# Antibody Fv mutations against exodeoxyribonuclease 7 small subunit

Target, the bacterial exodeoxyribonuclease 7 small subunit: MSEKKNEMTFEQAISSLEALVKTLESGELPLEDAMRQYEQGVKLAAYCSKKLNEAKLKIEELKQPHDEAGV

Starting Fv, numbered sequentially along each chain: VH: QVQLVQSGAEVKKPGASVKVSCKASGYTFTSFYMHWVRQAPGQGLEWMGWIIIFKGKTNYAQKVQGRVTMTADTSTSTAYMDLRSLRSDDTAVYYCARGPVTLPMDVWGQGTTVTVSS VL: DIVMTQTPLSLSVTPGQPASISCKSSQSLLNPIGNTLLYWYLQKPGQPPQLLIYEASYRKSGVPDRFSGSGSGTDFTLKISRVEAEDVGIYYCMQDVGEQLTFGQGTKVEIK

Predicted starting complex, target first:
Amino acid sequence: MSEKKNEMTFEQAISSLEALVKTLESGELPLEDAMRQYEQGVKLAAYCSKKLNEAKLKIEELKQPHDEAGV
Amino acid sequence: QVQLVQSGAEVKKPGASVKVSCKASGYTFTSFYMHWVRQAPGQGLEWMGWIIIFKGKTNYAQKVQGRVTMTADTSTSTAYMDLRSLRSDDTAVYYCARGPVTLPMDVWGQGTTVTVSS
Amino acid sequence: DIVMTQTPLSLSVTPGQPASISCKSSQSLLNPIGNTLLYWYLQKPGQPPQLLIYEASYRKSGVPDRFSGSGSGTDFTLKISRVEAEDVGIYYCMQDVGEQLTFGQGTKVEIK
Repeated sequence: MSEKKNEMTFEQAISSLEALVKTLESGELPLEDAMRQYEQGVKLAAYCSKKLNEAKLKIEELKQPHDEAGV
Repeated sequence: QVQLVQSGAEVKKPGASVKVSCKASGYTFTSFYMHWVRQAPGQGLEWMGWIIIFKGKTNYAQKVQGRVTMTADTSTSTAYMDLRSLRSDDTAVYYCARGPVTLPMDVWGQGTTVTVSS
Repeated sequence: DIVMTQTPLSLSVTPGQPASISCKSSQSLLNPIGNTLLYWYLQKPGQPPQLLIYEASYRKSGVPDRFSGSGSGTDFTLKISRVEAEDVGIYYCMQDVGEQLTFGQGTKVEIK
């Protein structure tokens, strides 16, 4: 583990993705720069999906009787 | 041609406010971020914040949080930066700069000189 | 805030010779999706800044190939393979990995 990655909240990620899509839809970037932005969009979408799945799993974990001290 | 044209120079007293405008042309205004950056005389660049034009969401530099408001008028393709409670150390050239997420500040305005003196 | 430290602060270069500018961050600029959010800007005399390099190593469209960026984590370098008169000005590194964008203090490049 040579580096620690910085955190990005789901809201930050989704806002960035929305803005990225808006720019790409405009068609106003040079092709080379637009391709880099598209590549980042794919990664960002995958990150958003990952954060959603983590939230679903956390919700299921909180429903467990063990977490509520209901021994 | 993508262009950002800023309002003219301002001279203010401490405690006053200033509102700098940035008129965009040659591109789809709502499809990009707008950043504001300032540069005190003889000093480096200091980021002040950004606004996501199409949704109005803002993020301000901690140093100016509470004193700055960034807005946009999509009908005139104009962004605004309002800085309140001015101090002498707010004397700077203020730039607007647009950019997509992955190329922040790829096009800059010409700058607006704001001088704060008693 | 992430502190960006540039060295040297001033550089005097013979035309046609290489130049190298270092930028060091107080913490990693790698974001959660695997991108290094380090940027280089040039401010020529009397002009607003212009973007040269994005994401540490990608040249913005239209930037000459004598400019190259490299590095990862906390240590970054901008190289100019052969400095030309039009390259004079102040170079800034900038990070966009946190909520607070910050610039280095700048490196002035001039011709001797």

All structures here, and the effect of every mutation, are computed predictions rather than measurements.

## The target helix around A19 and T23

Heavy-chain S31A with P100A is predicted to boost binding, and this mutant becomes the parent sequence. In CDR-H1, A31 gives up serine's contacts with target K22 but keeps a backbone hydrogen bond to T23. In CDR-H3, A100 still rests on target T23 but leaves L29, which heavy-chain F32 picks up. Heavy-chain V101 gains a backbone hydrogen bond to target Q37, perhaps because removing proline lets the loop adjust, though either mutation could supply the benefit.

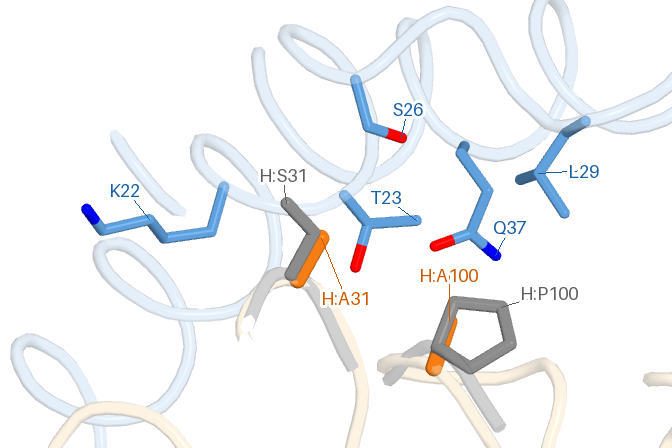
Heavy-chain S31A and P100A near target K22, T23 and L29, with old side chains gray, new ones orange and target residues blue. Dashes in these pictures mark polar contacts in a single prediction; the discussion ignores those that don't recur across predictions.

Pairing heavy-chain F54L with light-chain S28D is predicted to diminish binding. The CDR-H2 phenylalanine lies across target E18, A19 and K22, whereas leucine reaches only K22. Light-chain position 28 keeps its backbone hydrogen bond to target N6, so the lost aromatic surface is the likelier cause.

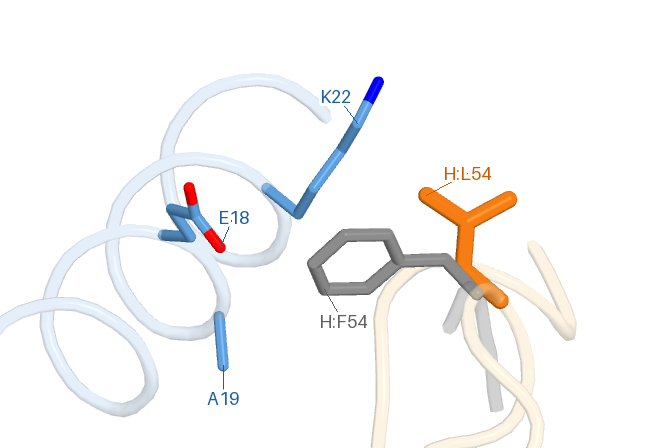
Heavy-chain F54L beside target E18, A19 and K22.

## The target surface around L44

The light-chain mutant I33T with V97Y is predicted to diminish binding. Threonine in CDR-L1 meets the same target residues as isoleucine, K43, L44 and Y47, but offers this patch less nonpolar surface. Tyrosine in CDR-L3 extends valine's packing against target N6 to K5 and hydrogen bonds to both. Meanwhile, light-chain S28 and L30 lose their backbone bonds to N6, as heavy-chain V101 does to target Q37. The new contacts may simply displace established ones.

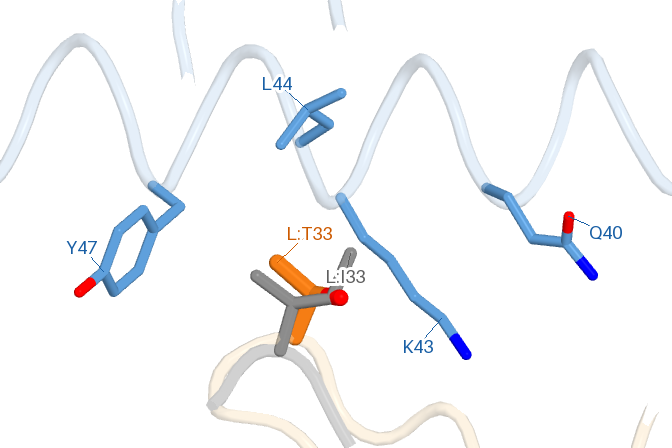
Light-chain I33T beside target K43, L44 and Y47.

Heavy-chain R98M and V101H, both in CDR-H3, leave predicted binding about the same, and the parent sequence stays. R98 only grazes target L29, and methionine has no lasting contact. Histidine keeps valine's contacts with target L20 and Q37 while trading S16 and A19 for L44. Heavy-chain I52 gains packing against target A19 as other heavy-chain contacts with target L29 and Q40 disappear, so gains and losses may cancel.

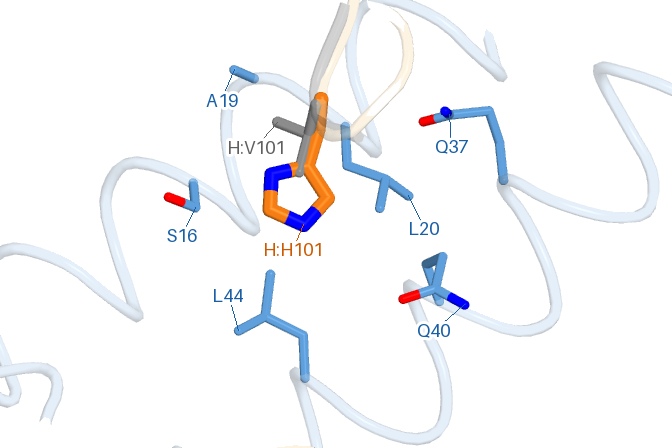
Heavy-chain V101H among target S16, A19, L20 and L44.

## Heavy-chain loops along target S15 to L29

Together, heavy-chain F54S and K55Y are predicted to diminish binding. Serine, like leucine before it, retains only target K22 of the three residues under the phenylalanine. Tyrosine keeps lysine's hydrogen bond to target S15 and adds packing there, but cannot form the salt bridge to E18. Releasing E18 from both positions plausibly explains the decline.

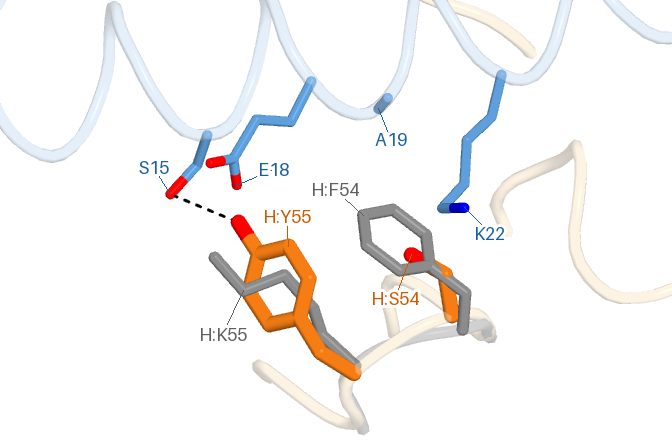
Heavy-chain F54S and K55Y facing target S15, E18, A19 and K22.

Introducing lysines into CDR-H1 through heavy-chain Y27K and Y33K is predicted to diminish binding. Y27 brushes target E28 and Y33 sits against A19, while neither lysine finds a stable partner. Heavy-chain T28 gains packing, but it and heavy-chain V101 lose backbone hydrogen bonds to the target. A charged side chain may be a poor match for the methyl group of A19.

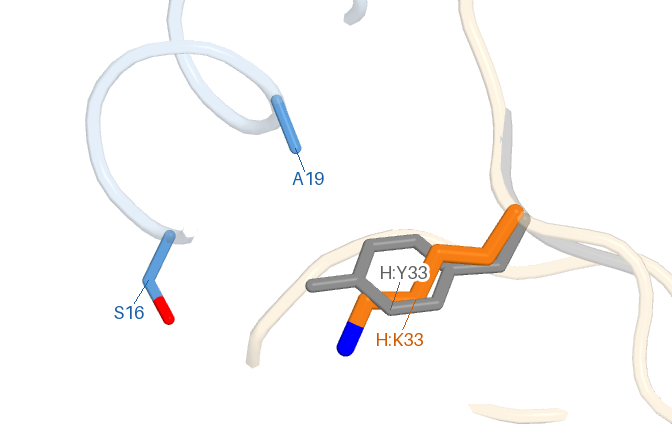
Heavy-chain Y33K near target S16 and A19.

Heavy-chain A31Y combined with L103G is predicted to diminish binding sharply. In the parent sequence, A31 makes a backbone hydrogen bond to target T23 and L103 leans on target L29. The mutant cannot be placed reliably on the target, so its contacts are unknown. Tyrosine might crowd the helix, and glycine might loosen CDR-H3 while removing a hydrophobic contact.

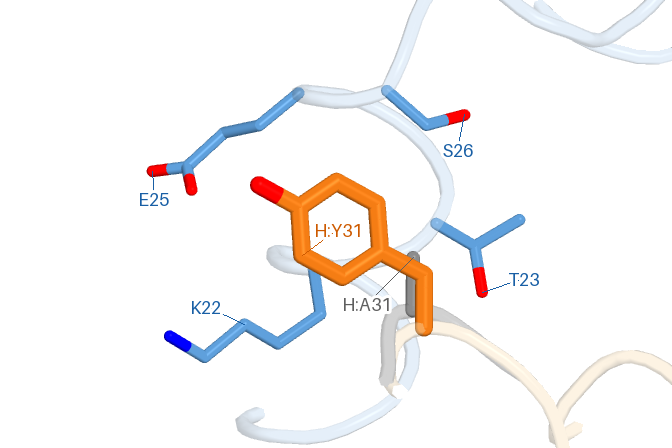
Heavy-chain A31Y with target K22, T23, E25 and S26.

## Light-chain loops along target P30 to K43

The combination of heavy-chain Y33I and light-chain S61Y is predicted to boost binding, and both mutations enter the parent sequence. Isoleucine only skims target A19, where tyrosine packs, and Y61 in CDR-L2 meets target P30 as serine does. Heavy-chain V101 loses its backbone bond to target Q37, and light-chain K60 loses a salt bridge to target D33. Aromatic rings often stack well on proline, but the contacts themselves do not explain this gain.

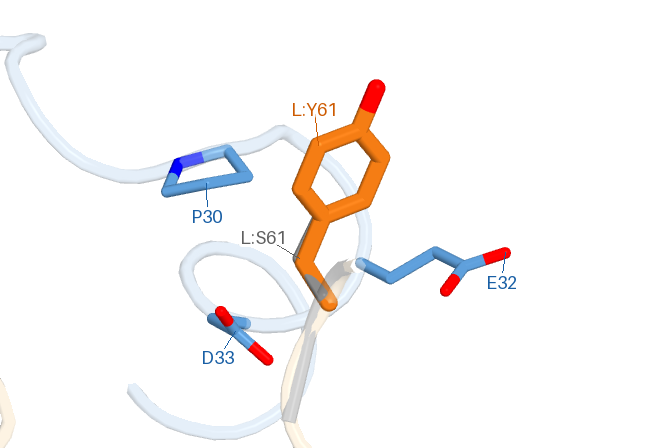
Light-chain S61Y beside target P30, E32 and D33.

Light-chain N35F with D96N is predicted to boost binding, and the pair is carried forward. In CDR-L1, asparagine hydrogen bonds to and packs against target Q40, whereas phenylalanine spreads over E39, Q40 and K43. These long polar side chains have carbon stems that can support a ring. Heavy-chain T102 also gains a backbone hydrogen bond to target Q37. Light-chain position 96 has no persistent target contact in either form, making N35F the likelier contributor, although D96N could act indirectly.

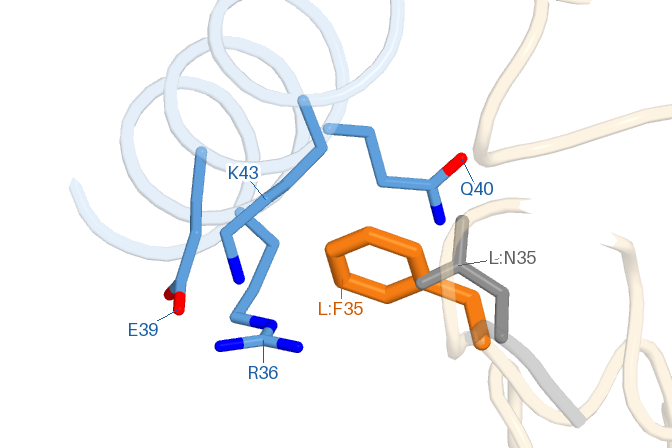
Light-chain N35F near target R36, E39, Q40 and K43.

Predicted binding is essentially unchanged by heavy-chain K55D with light-chain E55G, and neither is kept. Aspartate replaces the salt bridge to target E18 with a nearby like charge. Glycine removes a salt bridge to target R36 and a hydrogen bond to Q40, though heavy-chain T102 now bonds to Q40. These contacts would suggest a loss, so the salt bridges may contribute little, as is common where water competes for the charges.

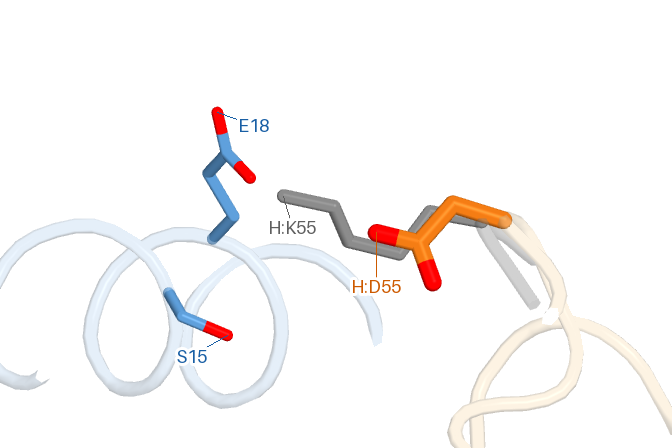
Heavy-chain K55D opposite target S15 and E18.

## CDR-H1 and CDR-H2 at target E18 to E28

The heavy-chain mutations Y27N and T28S are predicted to diminish binding. Asparagine loses tyrosine's faint contact with target E28. Serine packs against E28 and still hydrogen bonds to it, but lacks threonine's backbone bond. Heavy-chain F32 also leaves target L29, and heavy-chain I33 and I52 leave target A19, suggesting that this stretch helps position neighboring residues.

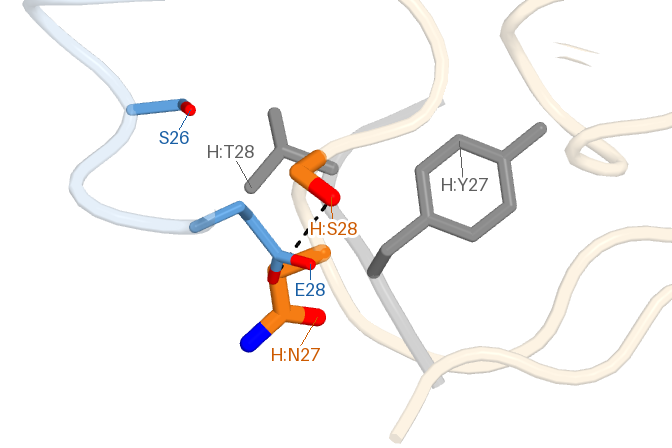
Heavy-chain Y27N and T28S near target S26 and E28.

A mutant carrying heavy-chain F54I and K55F is predicted to diminish binding. Isoleucine holds target K22 but loses E18, and the new phenylalanine packs against E18 in place of the salt bridge. Heavy-chain T102 loses its backbone bond to target Q37. Since the K55D mutant tolerates losing the same bridge, suspicion falls on position 54, whose ring apparently cannot be replaced by one next door.

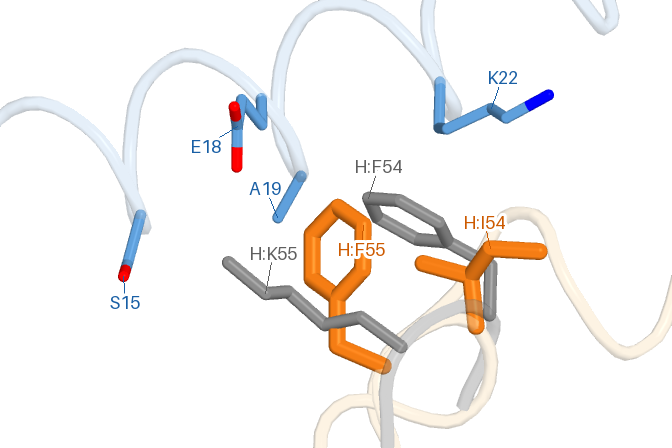
Heavy-chain F54I and K55F alongside target S15, E18, A19 and K22.

With heavy-chain I52Y and L103K, binding is predicted to diminish greatly. Tyrosine in CDR-H2 keeps isoleucine's contact with target A19. Lysine stays against target D33 and adds a salt bridge, but abandons L29. CDR-H1 gains packing with target K22 while losing contacts with A19, T23 and E28. Both mutants that replace L103 fare very poorly, which points to its hydrophobic contact with L29, although each also introduces a bulky tyrosine.

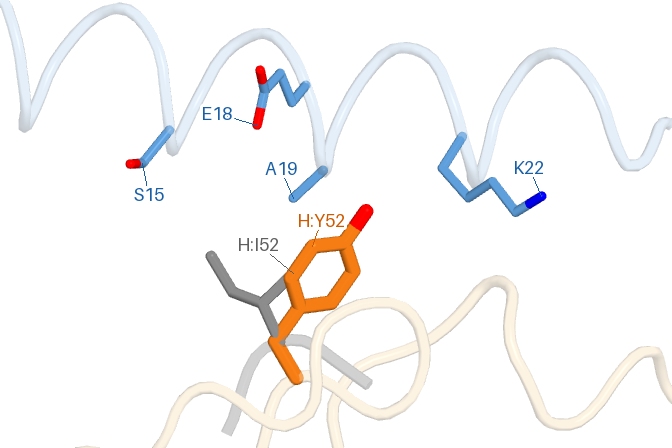
Heavy-chain I52Y beside target S15, E18, A19 and K22.

## CDR-H3 and CDR-L1

Heavy-chain V101N alongside light-chain L37F is predicted to diminish binding. Valine covers target S16, A19 and L20, while asparagine retains only L20, and heavy-chain I52 slips off A19. In CDR-L1, phenylalanine turns a marginal contact with target Q40 into packing. Polarity alone seems an incomplete explanation, because the V101H mutant is tolerated. Histidine, however, reaches target L44, whereas asparagine gains nothing in exchange.

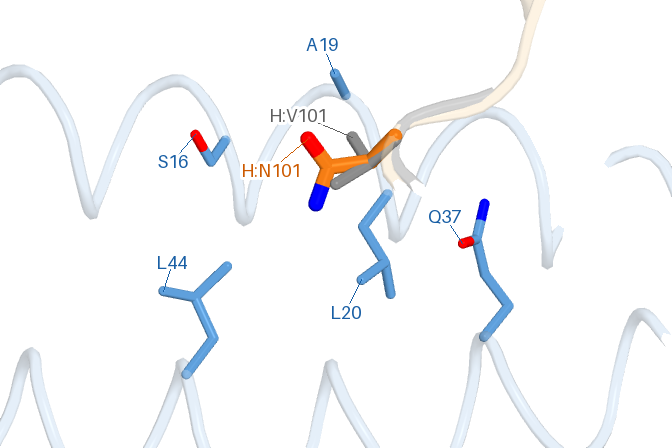
Heavy-chain V101N among target S16, A19, L20 and L44.

Heavy-chain D106S with light-chain L30V makes little difference to predicted binding, so the parent sequence stands. Neither aspartate nor serine at this CDR-H3 position engages the target consistently. Valine preserves leucine's hydrogen bond to target N6, presumably because it runs through the backbone. Heavy-chain F32 loses its packing with target L29 at no evident cost.

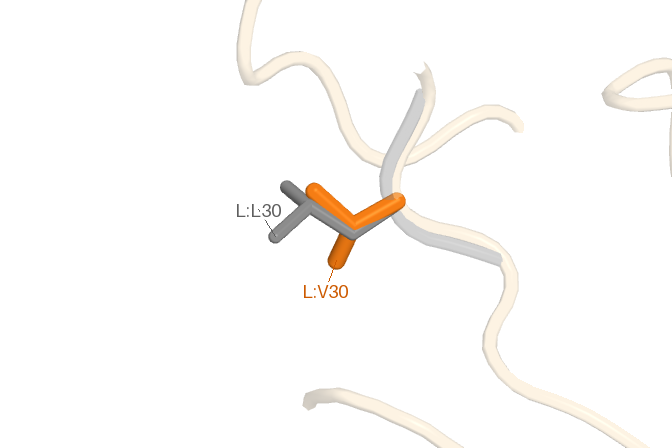
Light-chain L30V, with no target residue close enough to be drawn.

## The whole interface

The best design carries heavy-chain S31A, Y33I and P100A with light-chain N35F, S61Y and D96N. Together they are predicted to boost binding greatly over the starting Fv.

Final sequence: VH: QVQLVQSGAEVKKPGASVKVSCKASGYTFTAFIMHWVRQAPGQGLEWMGWIIIFKGKTNYAQKVQGRVTMTADTSTSTAYMDLRSLRSDDTAVYYCARGAVTLPMDVWGQGTTVTVSS VL: DIVMTQTPLSLSVTPGQPASISCKSSQSLLNPIGFTLLYWYLQKPGQPPQLLIYEASYRKYGVPDRFSGSGSGTDFTLKISRVEAEDVGIYYCMQNVGEQLTFGQGTKVEIK

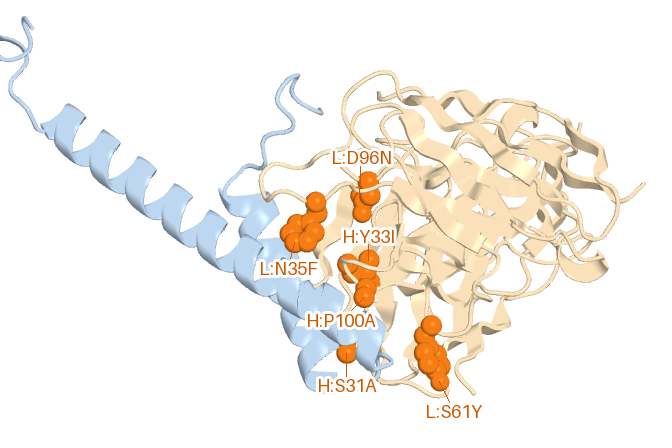
The final complex, with the target pale blue, the binder pale orange and side chains that differ from the start shown as orange spheres.

On the heavy chain, the predictions favor nonpolar coverage of the target: aromatic F54 over target E18 and K22, V101 against S16, A19 and L20, and L103 against L29 and D33. They also favor compact alanines at heavy-chain positions 31 and 100 near target T23, isoleucines at 33 and 52 around target A19, and keeping heavy-chain Y27 and T28 beside target E28.

On the light chain, they favor hydrophobic I33 against target K43, L44 and Y47, an aromatic ring at position 35 over target E39, Q40 and K43, and tyrosine at 61 by target P30, with the CDR-L1 backbone bonds to target N6 intact.

The predictions discourage replacing heavy-chain L103 or F54, placing tyrosine at heavy-chain 31 or 52, and trading nonpolar packing for charge. The salt bridges from position 55 of each chain appear more dispensable. Because every mutant changes a pair of residues, each single-position preference remains an inference.